User: The target is a Cro/Cl family transcriptional regulator from Acinetobacter: MSSKFVTYFRGLDPDEKRALAEKCKTSVRYLTKQATLINTGKEASLFKPSICTAIEVFSSGEITRKELRPDDWSDIWLELVKS

The starting binder is a nanobody: DVQLVESGGGLVQPGGSLRLSCAASGFTDSIAAMGWFRQAPGKEREFIGAINVLGNYAYYAVSEKGRFTISRDNSKNTLYLQMNSLRPEDTAVYYCAAKNYGGGGYSPRENYDYWGQGTLVTVSS

Backbone model:
């Protein structure tokens, strides 16, 4: 699940990585560090909810908020809790 | 089948404006984004920009930022490219393209699965 983000992010060219970081209101360095921690199996900090949303919008849903916060998305985004 | 048909190309004077359209049909739930590319004679196909299928995020090539605007009319499944302040180096065949989910980023042309026939834009005094 988190590995989909790593694969997606690493496949972006430098200009696209900068655009994603801008959408997330963070740095390419931060996103790169998170991707490395996830990929090496180390404990990465969870992306805060606003970054999760930005990643979902940027990727056109290829990477989802639920996938980025699998244990607590339903406590954060009540509109996604449906049957 | 997915089909893309560009229109709106033609001859325009330098400094002029032109709006291209791309009528899309046959889209499936797997379509993630639509984009614009162009190819000048003797050059490789160049990325201009793309918009996600929901229409709420557009990504532009750095060199094209500011002069071109991409938009999508969800009710007609039509993609637009508004080009302003046109210059002779903008002369090219302009292509509409669509990509599936899982294809990766917006700018590589190999990430796009469906292509229109192109529409010629000529900018000449």
């Amino acid at each position: 699940m988190s590995s989909k983000f790593v694969t997606y992010f690493r496949g972006l060219d430098p200009d696209e990585k900068r655009a994603l970081a801008e959408k997330c209101k963070t740095s390419v360095r931060y996103l790169t560090k998170q991707a490395t921690l996830i990929n090496t199996g180390k404990e990465a900090s969870l992306f805060k909810p606003s970054i999760c949303t930005a990643i979902e919008v940027f990727s056109s849903g290829e990477i989802t908020r639920k996938e980025l916060r699998p244990d607590d998305w339903s406590d954060i985004w009540l509109e996604l809790v449906k049957s | 089948d997915v089909q893309l048909v560009e229109s709106g190309g033609g001859l325009v004077q330098p400094g002029g404006s032109l709006r291209l359209s791309c009528a899309a049909s046959g889209f499936t739930d797997s379509i993630a984004a639509m984009g614009w590319f162009r190819q000048a004679p003797g050059k490789e196909r160049e990325f201009i920009g793309a918009i996600n299928v929901l229409g709420n995020y557009a990504y532009y090539a750095v060199s094209e930022k500011g002069r071109f605007t991409i938009s999508r009319d969800n009710s007609k499944n039509t993609l637009y490219l508004q080009m302003n302040s046109l210059r002779p180096e903008d002369t090219a065949v302009y292509y509409c393209a669509a990509k599936n989910y899982g294809g990766g980023g917006y700018s590589p042309r190999e990430n796009y699965d469906y292509w229109g026939q192109g529409t010629l834009v000529t900018v000449s005094s």

Where do they meet?

Expert: The site combines target helix residues, including E16, K23, V57 and F58, with loop residues such as D13, S60 and E62. The nanobody's CDR1 reaches target S60, CDR2 covers the helices and S60, and CDR3 spans target D13 to E62. Numbering is sequential along each chain, with no antibody scheme. All structures here are computer models, and the binding effects are predicted from them rather than measured.

User: What does the binder substitution N52T do?

Expert: This mutant is expected to be a stronger binder and becomes the incumbent, the design that further substitutions build on. In CDR2, N52 hydrogen-bonds to the target's V57 backbone and rests against S60. Threonine gives up that bond but keeps the S60 contact, while binder L54 gains packing and a backbone hydrogen bond with S60. The compact side chain may let the loop settle closer.

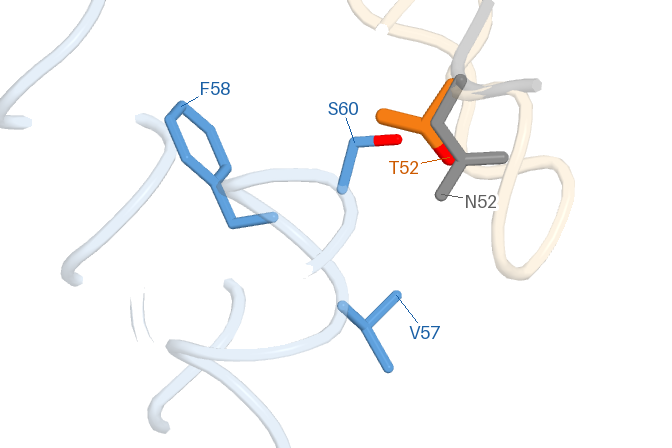
N52T beside target V57, F58 and S60, with the old side chain gray, the new one orange and target residues blue. Here and below, any dashes link polar atoms that lie close in one sampled model; the text counts only contacts that most of the models share.

User: And G105R, in CDR3?

Expert: A far weaker binder is expected. Glycine only grazes target G11, L12 and E16, and with arginine the nanobody cannot be placed reliably. There may be no room for a long side chain, or the loop may need glycine's flexibility.

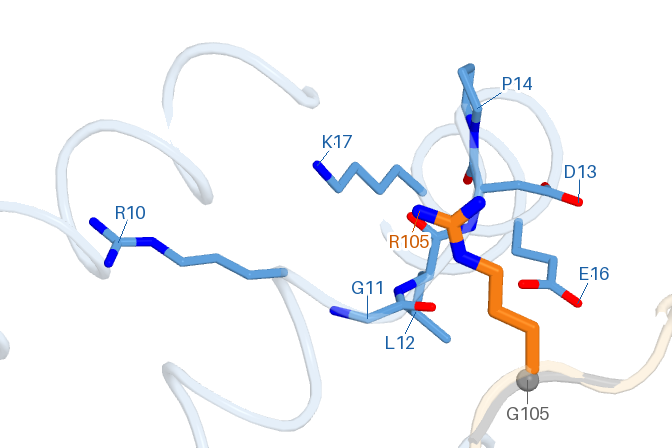
G105R laid onto the earlier design's pose, near target G11, L12 and E16.

User: What about V53L, in CDR2?

Expert: It is expected to bind more strongly, so L53 joins T52 in the incumbent. Both valine and leucine hydrogen-bond to target S60 through their backbone, so the contacts do not explain the gain.

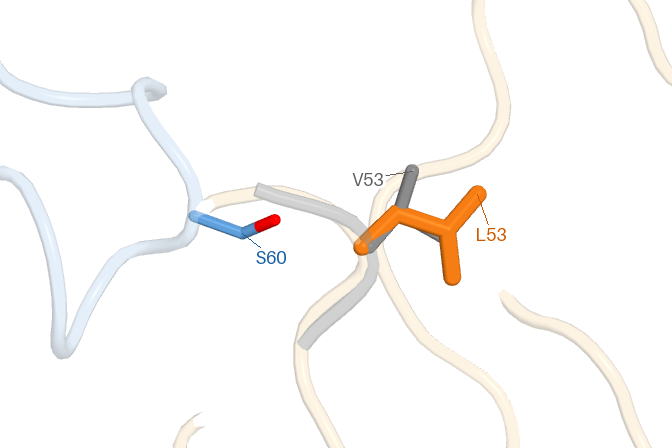
V53L beside target S60.

User: How do I31T, L54V and P108A fare together?

Expert: The combination is expected to be a stronger binder, and all three are carried forward. Position 31 in CDR1 has no lasting target contact either way. V54 retains leucine's packing and backbone bond with target S60, and A108 in CDR3 drops proline's faint touch on target E16. The contacts offer no clear cause, and no single substitution can take the credit.

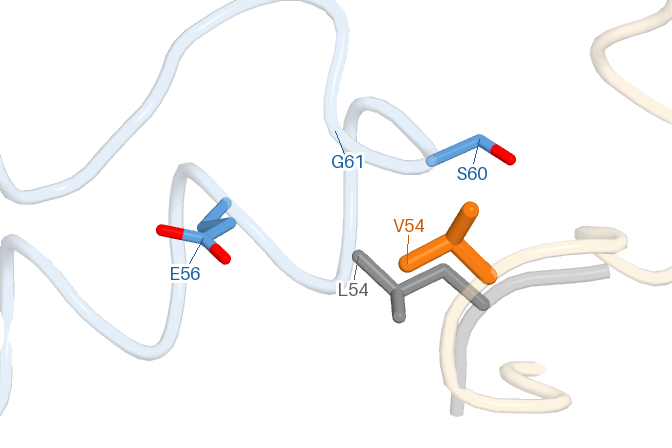
L54V with target E56, S60 and G61.

User: What happens with Y57G?

Expert: This is expected to be a much weaker binder. The CDR2 tyrosine lies against target K23, V57 and F58, whereas glycine merely brushes V57. Binder T52, V54 and A58 pick up contacts, but G102 and S107 lose hydrogen bonds to target E62 and E16, respectively. The rearrangement apparently cannot replace the ring's broad packing surface.

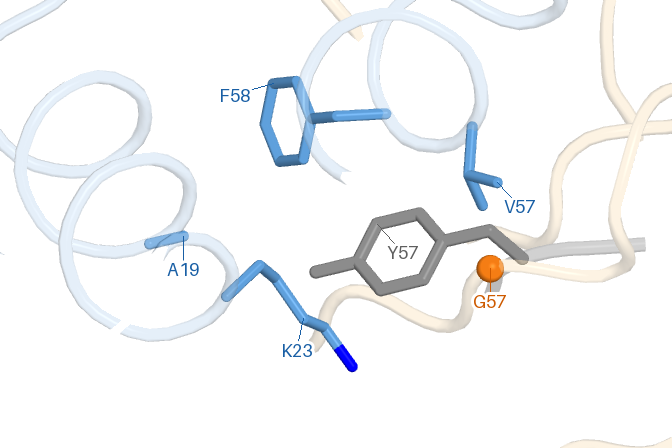
Y57G with target A19, K23, V57 and F58.

User: And A32Y, in CDR1?

Expert: Predicted binding is far weaker. The backbone bond to target S60 survives, and tyrosine adds packing against that serine, so the contacts alone do not account for the loss. The ring may be too bulky this close to the target.

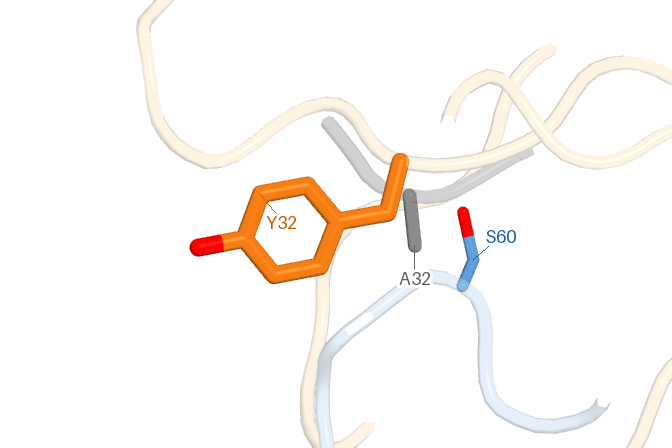
A32Y beside target S60.

User: What about T52V, G55A and Y106F together?

Expert: The mutant is expected to be a far weaker binder. In the incumbent, T52 touches target S60 and G55 has no stable contact. Y106, in CDR3, sits against target F58, hydrogen-bonds to its backbone, and uses its own backbone to bond to target E16. The mutant has no dependable modelled placement. Losing the hydroxyls at 52 and 106 or restricting the loop at 55 could each matter, but their effects cannot be separated.

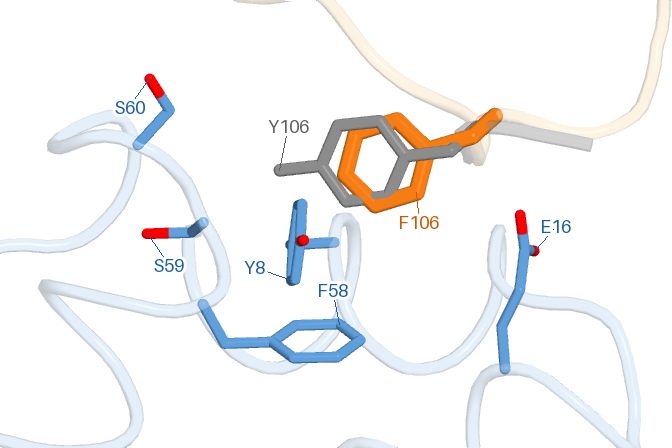
Y106F with target Y8, E16, F58, S59 and S60.

User: What does Y101L do in CDR3?

Expert: Binding is expected to stay about the same, and the incumbent stands. Tyrosine hydrogen-bonds to the target's S60 backbone and lies against S60 and E62. Leucine keeps only the E62 contact, suggesting that the others contribute little.

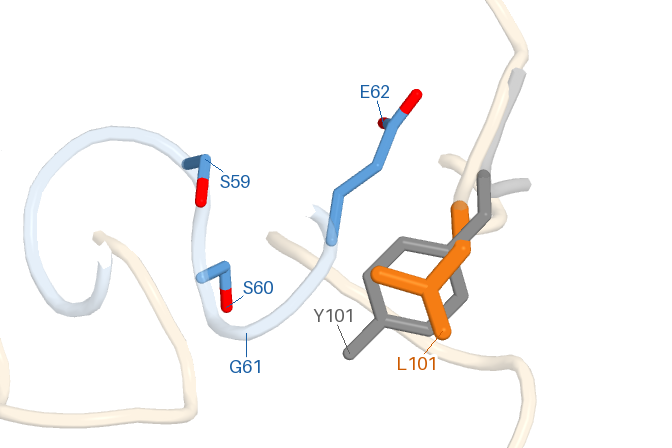
Y101L with target S59, S60, G61 and E62.

User: And Y106R?

Expert: A much weaker binder is expected. Tyrosine's contacts with target F58 and E16 give way to a complex too uncertain to interpret. A flexible, charged arginine is probably a poor replacement for a ring against phenylalanine.

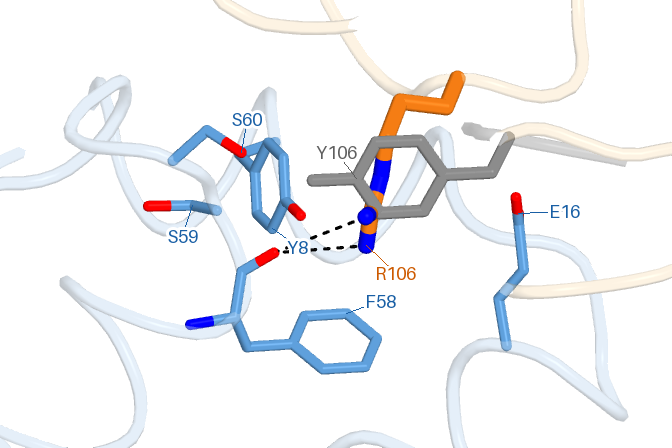
Y106R near target Y8, E16 and F58.

User: How about Y106Q?

Expert: This mutant is also expected to bind far more weakly. Glutamine preserves the hydrogen bonds to target E16 and the F58 backbone, and binder S107 gains packing against E16. What disappears is the packing on F58, which suggests that hydrogen bonding cannot stand in for the aromatic ring.

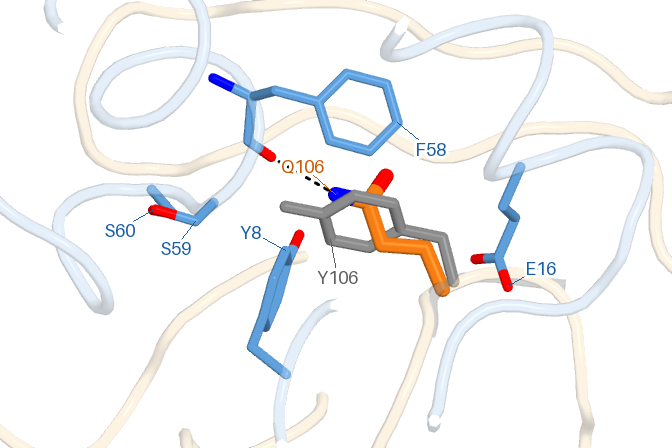
Y106Q near target Y8, E16 and F58.

User: What comes of Y101Q?

Expert: It is expected to be a comparable binder, so Y101 stays. Glutamine keeps the bond to the target's S60 backbone and the contact with E62, but no longer lies against S60. This position seems not to need a ring.

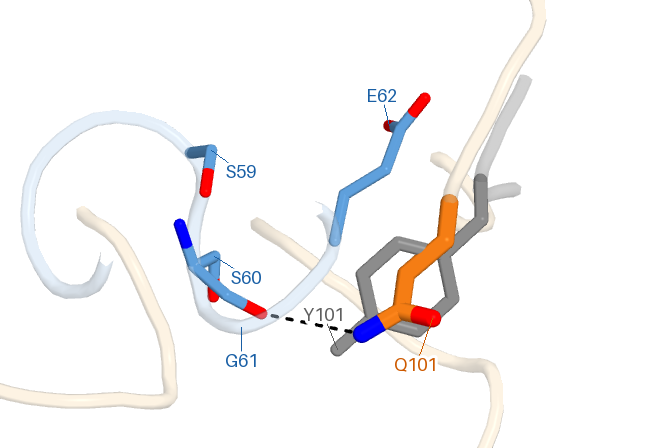
Y101Q with target S59, S60, G61 and E62.

User: And Y57F?

Expert: No real change in binding is expected, and the incumbent remains. Phenylalanine covers target K23, V57 and F58 just as tyrosine does. Taken with Y57G, this points to the ring as the useful part and the hydroxyl as dispensable.

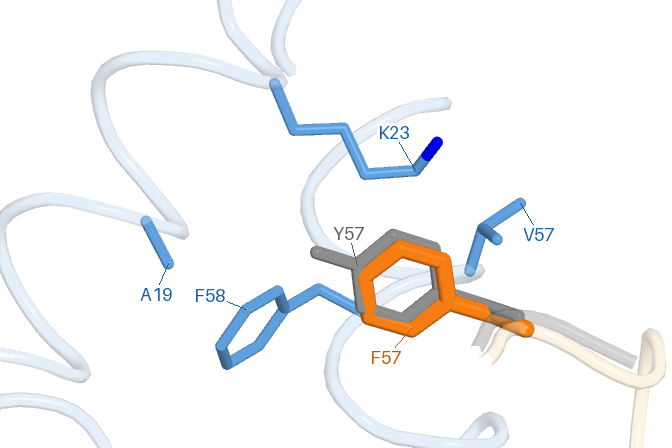
Y57F with target A19, K23, V57 and F58.

User: What does T52Q do?

Expert: It is expected to make a far weaker binder. Glutamine still touches target S60 and restores the bond to the V57 backbone, while binder Y59 and G104 gain bonds to target E16 and E62. However, binder A32 and V54 lose their hold on S60. The longer side chain may push those loops away from the serine.

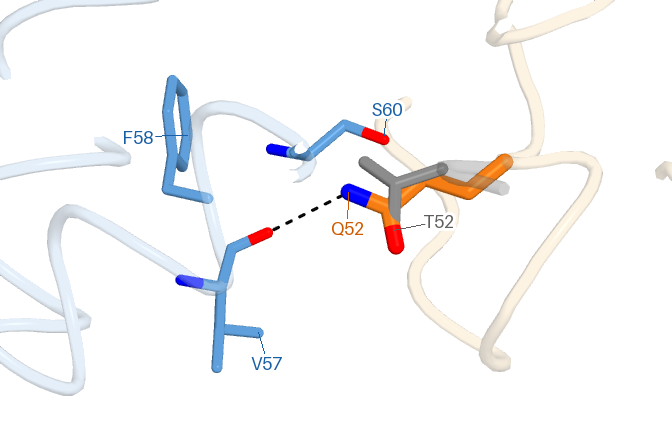
T52Q with target V57, F58 and S60.

User: What about L53E?

Expert: Much weaker binding is predicted. Leucine's backbone bonds to target S60, while the glutamate mutant finds no convincing position on the target. Since valine and leucine both fit, a negative charge may be hard to accommodate here.

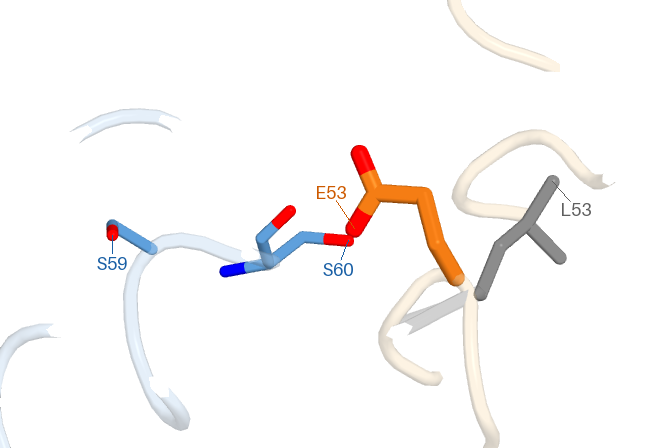
L53E laid onto the earlier design's pose, near target S59 and S60.

User: And T52I?

Expert: The expectation is a far weaker binder. Isoleucine keeps the contact with target S60 and adds one with F58, so lost contacts are not the explanation. Alongside asparagine and glutamine, it suggests a tight space suited to threonine's size and perhaps its hydroxyl.

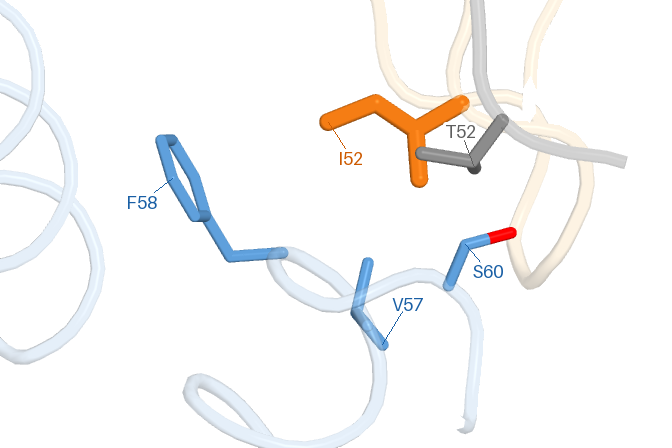
T52I with target V57, F58 and S60.

User: How does Y101F fare?

Expert: It is expected to bind about as well as the incumbent and is not adopted. Phenylalanine lies along target S60, G61 and E62 without tyrosine's bond to the S60 backbone, and binder Y59 gains a bond to the target's E16 backbone. The hydroxyl at 101 again looks optional.

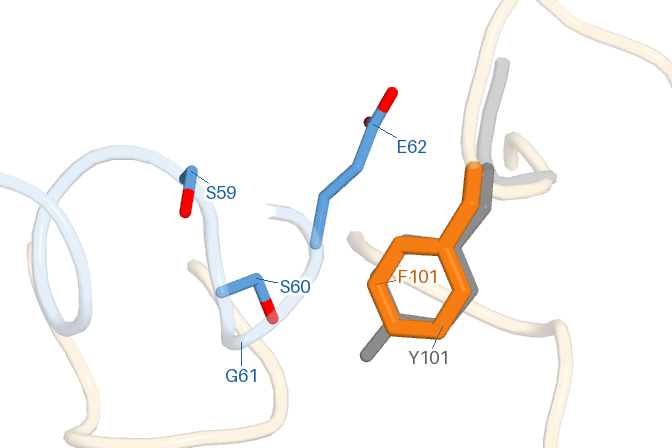
Y101F with target S59, S60, G61 and E62.

User: What about G102P, in CDR3?

Expert: This is expected to be a weaker binder. Glycine's backbone hydrogen bond to target E62 shrinks to a glancing contact, plausibly because proline has no backbone NH to donate. New bonds from binder Y59 to the target's E16 backbone and from binder Y101 to S60 do not appear to compensate.

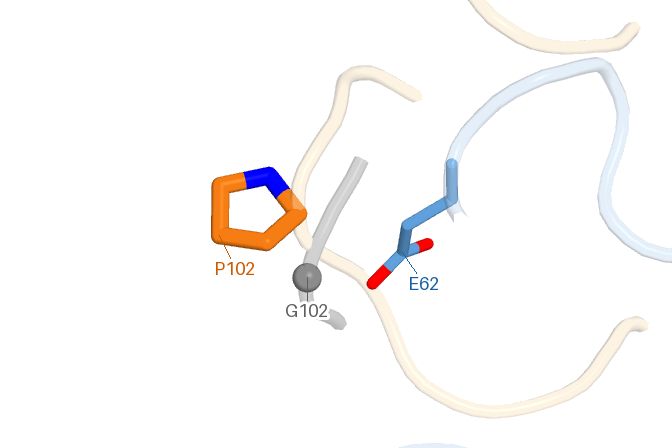
G102P beside target E62.

User: And S107Q?

Expert: Binding is expected to be far weaker. This CDR3 serine hydrogen-bonds to target D13 and E16, and its backbone also bonds to E16. With glutamine, no trustworthy complex emerges. A short hydroxyl side chain probably fits these acidic residues where a longer amide overshoots.

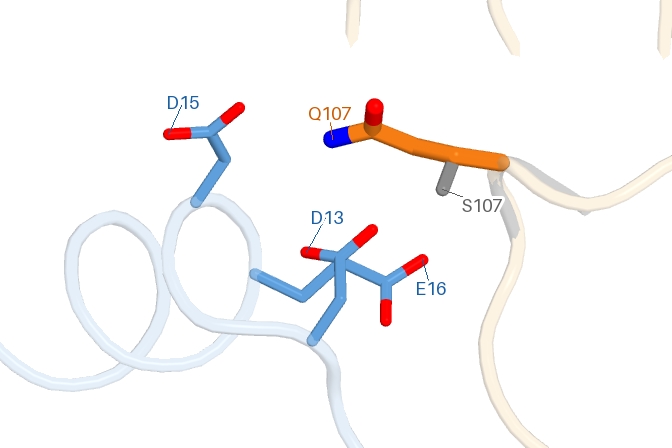
S107Q laid onto the earlier design's pose, near target D13, D15 and E16.

User: What do A32I, G55Q and Y106R do together?

Expert: They are expected to give a much weaker binder. In the incumbent, A32 bonds to target S60, G55 has no regular partner, and Y106 engages target E16 and F58. The mutant's placement is too uncertain to assign contacts. Y106R is very damaging alone and could suffice, leaving the effects of the other two unknown.

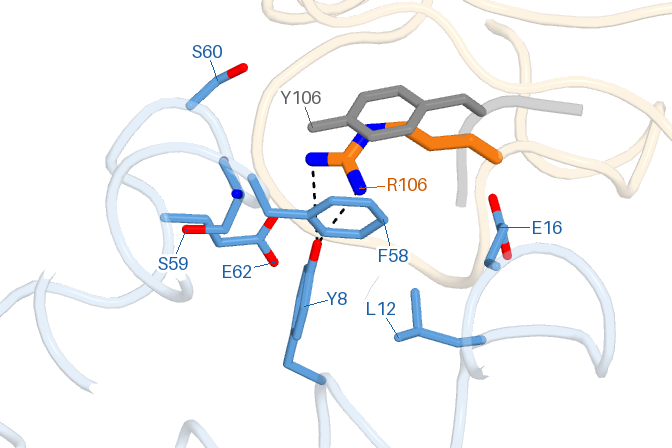
Y106R near target Y8, L12, E16, F58 and E62.

User: Which design comes out best overall?

Expert: The incumbent carrying I31T, N52T, V53L, L54V and P108A is expected to be a far stronger binder than the start, and its interface is modelled with confidence.

Its sequence is: DVQLVESGGGLVQPGGSLRLSCAASGFTDSTAAMGWFRQAPGKEREFIGAITLVGNYAYYAVSEKGRFTISRDNSKNTLYLQMNSLRPEDTAVYYCAAKNYGGGGYSARENYDYWGQGTLVTVSS

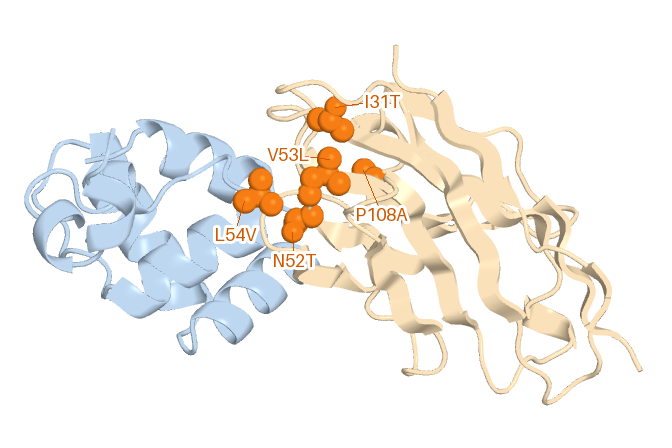
The whole final complex, with the target pale blue, the binder pale orange and side chains that differ from the start as orange spheres.

User: What does this target want from a binder?

Expert: The predictions favor a close fit around target S60, with backbone hydrogen bonds from binder positions 32, 53 and 54. That fit is best with a small alanine at 32, threonine at 52 and leucine at 53. They also favor aromatic packing on target F58, from tyrosine or phenylalanine at binder 57 and tyrosine at 106. The target's acidic residues are best met by the backbone of binder G102, at E62, and by the short, polar S107, at D13 and E16. Binder 101 is permissive, accepting leucine, glutamine or phenylalanine.

On the binder, the predictions argue against added bulk at 32, 52 or 107, arginine at 105, glutamate at 53, proline at 102, and removing the ring at 57 or 106.